Nanobody design against a Klebsiella pneumoniae protein-tyrosine-phosphatase

Our target is a protein-tyrosine-phosphatase from Klebsiella pneumoniae: MFESILVVCTGNICRSPIGERYMRSVLPNKKIDSAGTGALIDHEADAQAKKIAKMNGLSLEGHLGRQLTPAMARQYDLILVMERIHLEQIGRIAPEVRGKTMLFGHWLNQKDIPDPYKKSDEAFAEVYKLIHQAGQQWLNKLGK

Here is the starting nanobody, numbered sequentially along its chain: EVQLVESGGGLVQAGGSLRLSCVASGIALNDNLNAWYRQPPGNERDWVATIFPGMPSYADSVKGRFTVSRDNAKNTLYLQMNSLEPEDTATYYCWDDYYDIWGQGTLVTVSS

The two are predicted to dock like this:
């Protein structure tokens, strides 16, 4: 039974805030948070990320970046990461949680969700689309 | 008393097979996330395989050779290990995510 989910990317300002807020919107009874492997601590979500999320009815307001630690990771039942590199990073930092760490894009043929940071609005739109599609698949697996 | 107990380890020649069992007592495995880890002699504990509702997952080093499964009626987690290599030599541990508990481990030795 999965009652808590941590969504992880590198900076915790572009991808994982979108994943966190989407998953929280569709699984409102679960604890859903985000963090970064190299976080921009206490930064708001990226302006382009906020823009694309808002255009799709999702607010990233109130988000502040936070650094992933082993102690934090142990508090969640499931950890969903944006890319394979994040799986490797978690396996080194906190090997005890690797067994509960999976790609956010696992159900999209194990697809990495690429980093849109400092790229075009179109890149952010594609990343939002991937996060939304992957999140719908996770809802199907976890929402029952 | 809540515990996980691994069994099925032993000495096997390279290319051989073993099936490990992890019997849970005091808890139900049900739809929990369960995993197998291993600790090679003198090394850190490494993730091997995870099972949760819908899909198992595997470390790259064991993909295609190992299969994780669970029998909820027997409250038992399994690891089928085929095409064993000397590098698979380790103490194998089962783990339950929900209760955050480990078994005591079972030693697998693969001789060349």

Every structure and outcome here comes from computational prediction, with nothing measured in an assay.

We begin with aspartate 31 to tryptophan, in the binder's CDR1. Predicted affinity falls below that of the starting parent sequence. Asp31 only grazes the target's Met1, and with tryptophan there is no reliable pose, so the contacts cannot tell us why.

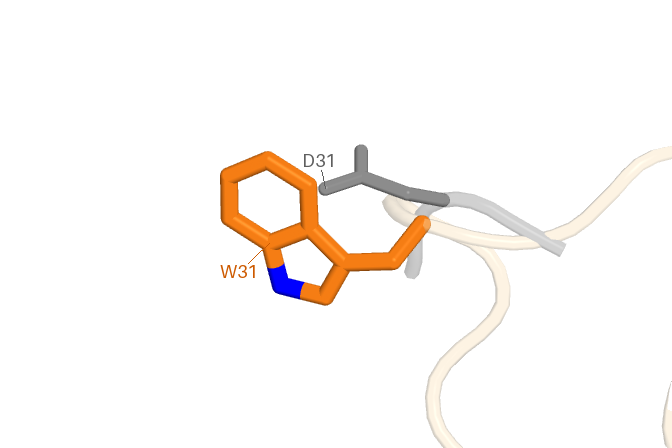
Aspartate 31 to tryptophan, with the old side chain gray and the new one orange; target residues, blue in these close-ups, are too distant to appear. Each close-up shows one of several predicted models, with close polar atoms joined by dashes; the text counts only contacts that most of the models share.

Now take aspartate 97 to tyrosine, in CDR3. This mutant should bind less avidly than the parent sequence. Asp97 sits near a like charge, the target's Asp77, but forms a salt bridge with its Lys100. Tyrosine gives no dependable pose, perhaps because a large ring fits poorly in this polar spot.

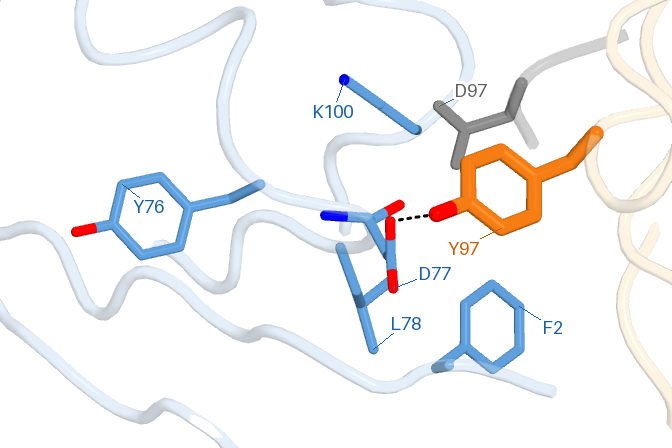
Aspartate 97 to tyrosine, with target Phe2, Tyr76, Asp77, Leu78 and Lys100.

With glycine 54 to glutamate, in CDR2, the design is predicted to outperform the parent sequence. Gly54 brushes the target's Trp107, glutamate makes no steady contact, and the binder's framework Tyr37 stops packing against target Glu96. None of that explains the gain, but Glu54 is carried forward.

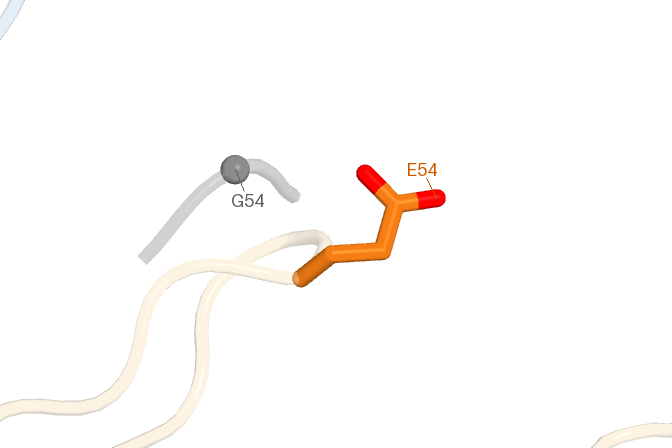
Glycine 54 to glutamate, with the old binder laid onto the new pose and no target residue within range.

The next design combines methionine 55 to leucine and serine 57 to glutamine in CDR2 with aspartate 97 to asparagine and tyrosine 98 to arginine in CDR3. The prediction is an improvement in affinity over the parent sequence. Leu55 keeps methionine's packing on target His106 and adds Trp107. Gln57 lightly touches target Arg98, Thr101, Met102 and His106, where serine had no steady partner. Asn97 removes the like-charge pairing with target Asp77 and hydrogen bonds to its backbone. The binder's new Arg98 gives up tyrosine's packing on target Met1. We cannot credit any one substitution, and we keep all four.

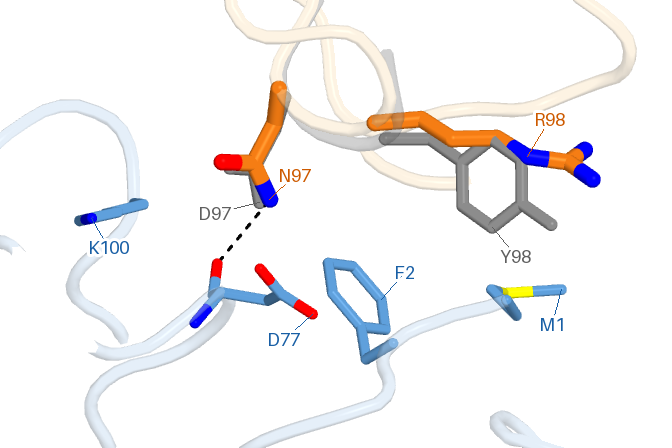
Aspartate 97 to asparagine and tyrosine 98 to arginine, with target Met1, Phe2, Asp77 and Lys100.

After proline 53 to leucine, in CDR2, the binder is expected to roughly match the parent sequence in affinity. Proline packs against target Trp107 and leucine against Lys141, apparently an even trade. The parent sequence stays.

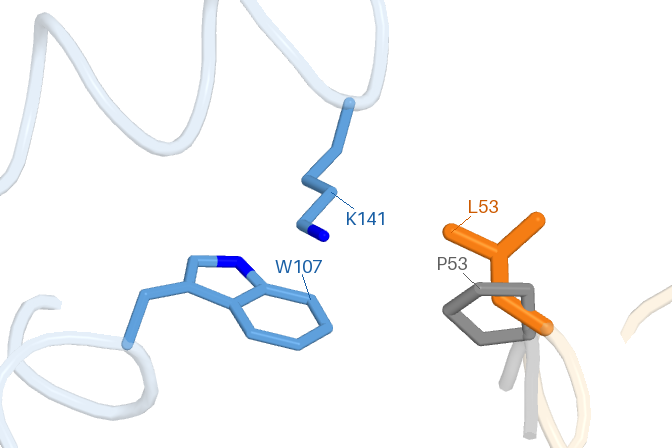
Proline 53 to leucine, with target Trp107 and Lys141.

Introduced together, alanine 35 to valine in CDR1, phenylalanine 52 to tyrosine and proline 53 to leucine in CDR2, and asparagine 97 to lysine produce a large loss in predicted binding. In the parent sequence, Ala35 grazes target Gly99, Phe52 packs against Met1, Phe2, Met102 and Trp107, Pro53 rests on Trp107, and Asn97 bonds to the Asp77 backbone. The variant has no reliable pose. Leu53 alone is tolerated, so suspicion falls on the others: perhaps a hydroxyl in a greasy patch, or a lysine beside target Lys100.

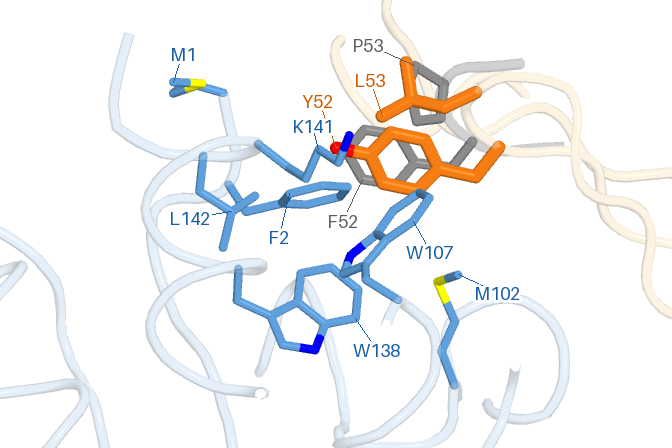
Phenylalanine 52 to tyrosine and proline 53 to leucine, with target Phe2, Met102, Trp107, Trp138 and their neighbors.

Next come leucine 33 to isoleucine and alanine 35 to isoleucine in CDR1, with leucine 55 to glutamate and asparagine 97 to tryptophan. Predicted affinity is greatly diminished versus the parent sequence. Again no dependable pose emerges. The substitutions put at risk Leu33's packing on target Phe2 and Lys100, Ala35's light touch on Gly99, Leu55's packing on His106 and Trp107, and Asn97's hydrogen bond. Added bulk or a misplaced charge could be responsible, but we cannot separate them.

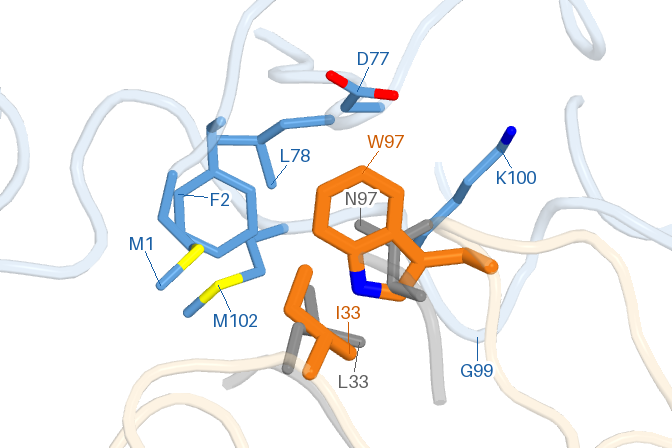
Leucine 33 to isoleucine and asparagine 97 to tryptophan, with target Phe2, Asp77, Lys100, Met102 and nearby residues.

The leucine 33 to threonine mutant should bind about as well as the parent sequence, which we retain. Leucine packs against target Phe2 and Lys100, while the smaller threonine only skims Phe2 and Gly99. The pose shifts: binder Phe52 and Pro53 leave target Trp107, Phe52 finds Leu78 and Lys100, Pro53 finds Met1, and binder Tyr37 loses its packing on Gly99. The new contacts may offset the lost ones.

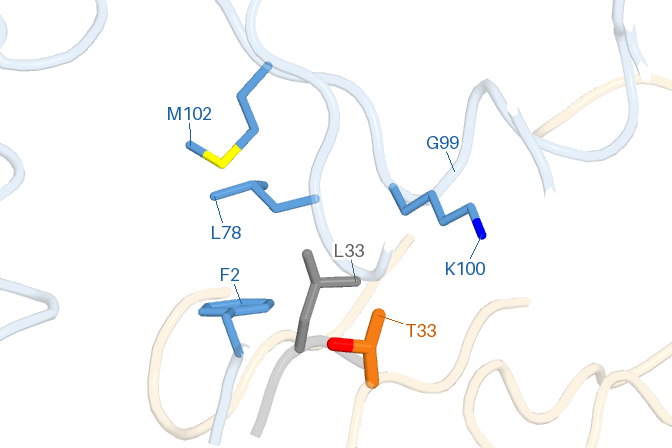
Leucine 33 to threonine, with target Phe2, Leu78, Gly99, Lys100 and Met102.

If we make leucine 33 to isoleucine alone, the design is predicted to beat the parent sequence. Isoleucine preserves the packing on target Phe2 and Lys100 and also reaches Met102. It is the same size as leucine but branches closer to the backbone, which seems to suit this hydrophobic surface. We carry Ile33 forward, and note that a helpful substitution can hide within a losing combination.

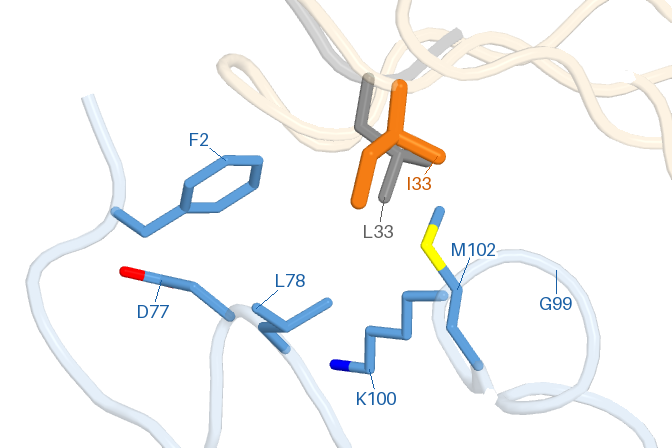
Leucine 33 to isoleucine, with target Phe2, Asp77, Leu78, Gly99, Lys100 and Met102.

For phenylalanine 52 to methionine, the prediction is a steep decline in affinity from the parent sequence. The ring packs against target Phe2, Met102, Trp107 and Trp138, and methionine keeps only the first two. Binder Gln57 gains packing on target Met102, but Ile33 loses it, and Pro53 leaves Trp107. A flexible chain probably cannot replace a broad aromatic face here.

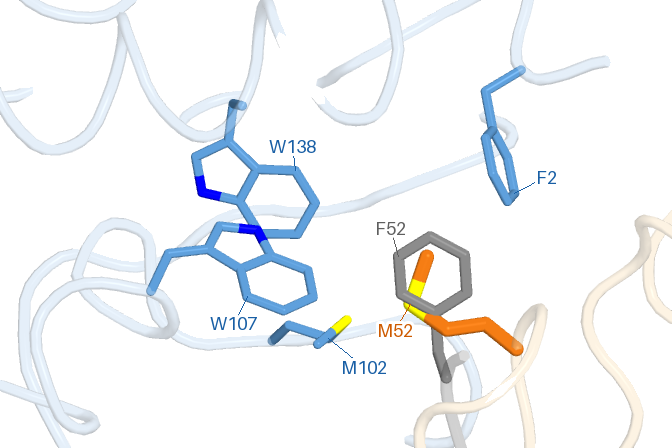
Phenylalanine 52 to methionine, with target Phe2, Met102, Trp107 and Trp138.

After glutamine 57 to arginine, we expect a loss of affinity relative to the parent sequence, where Gln57 now hydrogen bonds to target Arg98. Arginine bonds to the backbone of target Gly99 and Thr101 and packs on Met102, but brings a positive charge close to that same Arg98. Binder Ile33 and Pro53 also lose their packing on Met102 and Trp107, respectively. Repulsion and lost packing plausibly outweigh the new bonds.

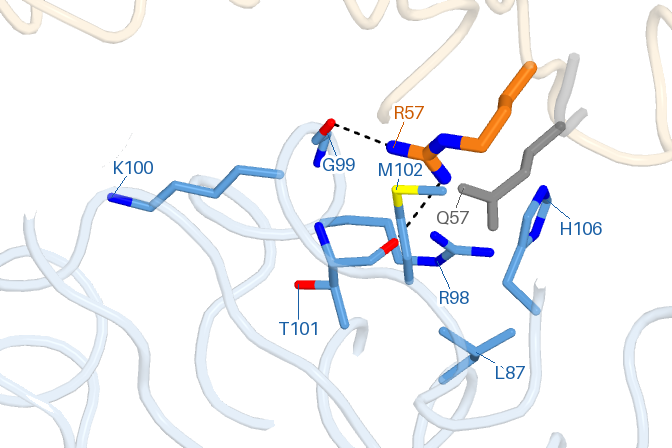
Glutamine 57 to arginine, with target Arg98, Gly99, Thr101, Met102 and surrounding residues.

Introduced into the parent sequence, asparagine 34 to methionine, in CDR1, and proline 53 to leucine lower predicted binding. Neither residue at 34 contacts the target steadily, and position 53 trades packing on target Trp107 for a slight touch on Lys141. Binder Gln57 gains target Met102 as Ile33 loses it, Asn97 gains Lys100, and binder Lys63 approaches a like charge, target Arg84. Met34 may act indirectly, though it is not tested alone.

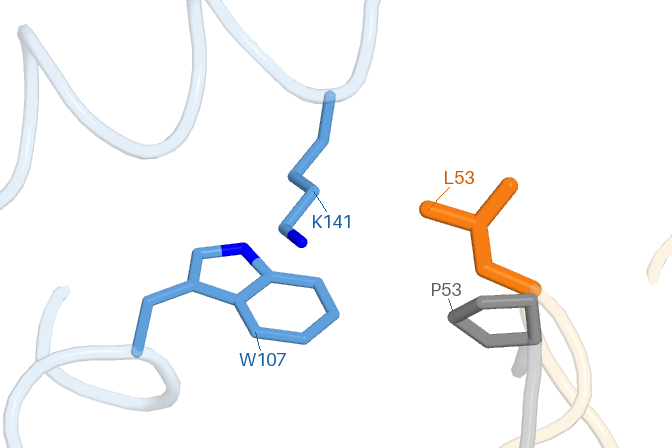
Proline 53 to leucine, with target Trp107 and Lys141.

With leucine 29 to isoleucine, in CDR1, predicted affinity is essentially retained. Neither side chain makes steady contact with the target, so the parent sequence stands.

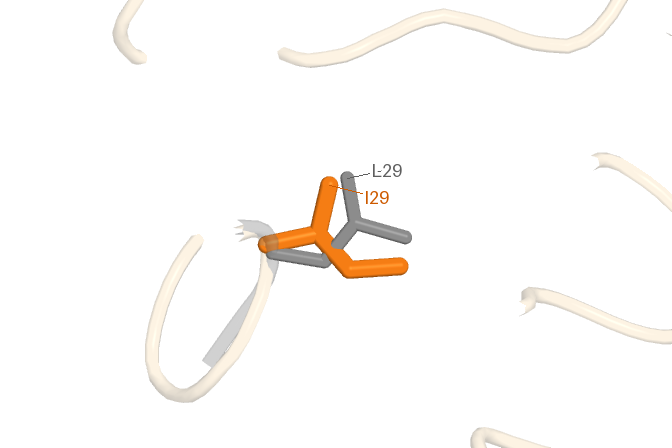
Leucine 29 to isoleucine, with no target residue near enough to draw.

The mutant pairing isoleucine 33 to leucine with leucine 55 to glycine should bind far less avidly than the parent sequence. Position 33 loses target Met102, and position 55 loses His106. The pose shifts, and binder Phe52 comes away from target Phe2, Trp107 and Trp138. Undoing Ile33 probably costs something, and glycine may both remove packing and loosen CDR2.

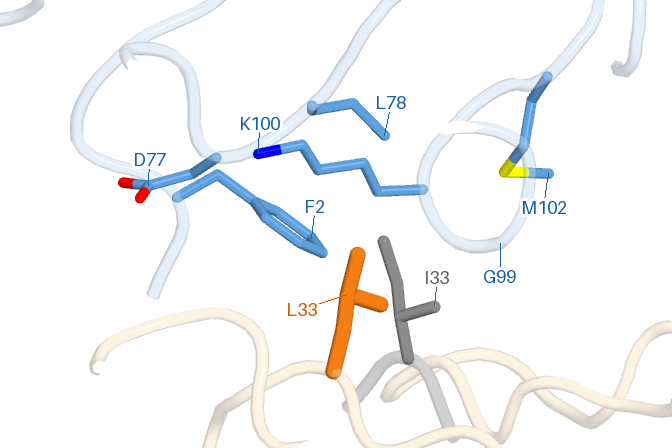
Isoleucine 33 to leucine, with target Phe2, Asp77, Leu78, Gly99, Lys100 and Met102.

If we make proline 53 to asparagine, the parent sequence is predicted to be much the better binder. Proline packs on target Trp107, whereas asparagine only brushes Trp107 and Lys141. Since leucine alone is tolerated here, the likely problem is lost nonpolar packing more than lost rigidity.

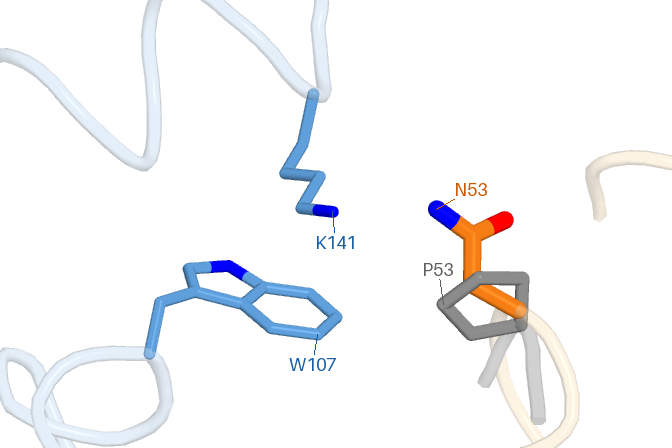
Proline 53 to asparagine, with target Trp107 and Lys141.

For proline 53 to leucine with proline 56 to leucine, both in CDR2, the prediction is a large improvement in affinity over the parent sequence. Position 53 moves its packing from target Trp107 to Lys141, and position 56 gives up a faint touch on Gln110, leaving no steady contact. Binder Phe52 exchanges target Trp107 for Leu142, while Glu54 now packs on Trp107 and forms a salt bridge with Lys141. Replacing both prolines may let the loop settle differently, though Leu56 is never tested alone. We keep both.

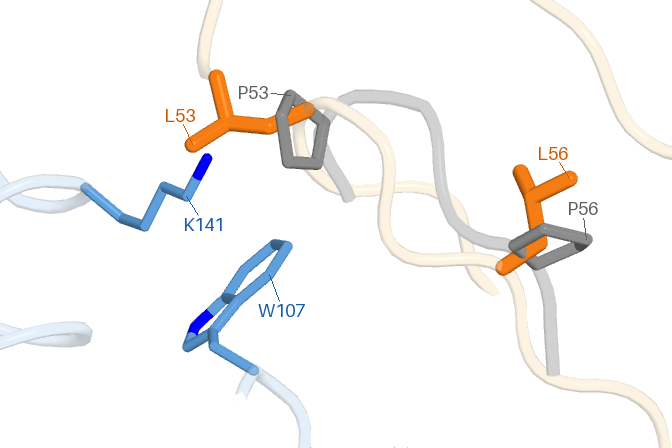
Proline 53 to leucine and proline 56 to leucine, with target Trp107 and Lys141.

That design is the best overall, with a confidently modelled interface and far better predicted binding than the start. It carries Ile33, Leu53, Glu54, Leu55, Leu56, Gln57, Asn97 and Arg98: EVQLVESGGGLVQAGGSLRLSCVASGIALNDNINAWYRQPPGNERDWVATIFLELLQYADSVKGRFTVSRDNAKNTLYLQMNSLEPEDTATYYCWDNRYDIWGQGTLVTVSS

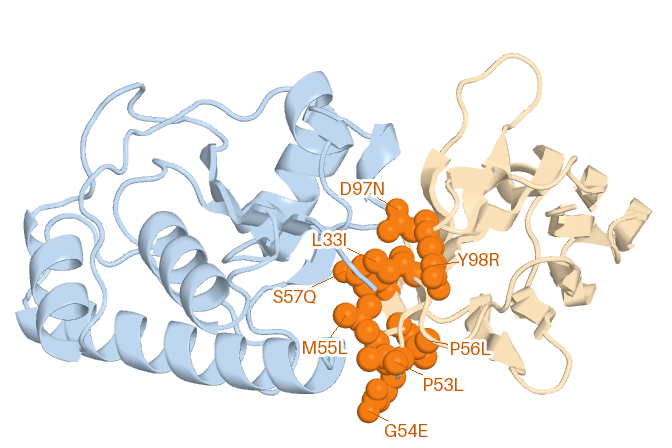
The final complex, with the target pale blue, the binder pale orange and the side chains that differ from the start as orange spheres.

So what does this target want? The predictions favor hydrophobic cover for its Phe2, Met102, Trp107 and Trp138, supplied by isoleucine at binder position 33, phenylalanine at 52 and leucine at 55. Beside these, they favor nonpolar Leu53 and acidic Glu54 against target Lys141, in a loop with leucine at 56. Neutral amides suit binder positions 57 and 97, bonding to the target backbone at Thr101 and Asp77. The binder's Tyr37, Trp47, Thr50 and Trp95, never varied, hold the target's stretch from Glu96 to Lys100 through packing and backbone hydrogen bonds.

The predictions argue against losing the ring at binder position 52, asparagine at 53, a positive charge at 57, and large aromatics at 31 or 97. Less certainly, because these come only in combinations, they discourage more bulk at 35 and glycine or glutamate at 55.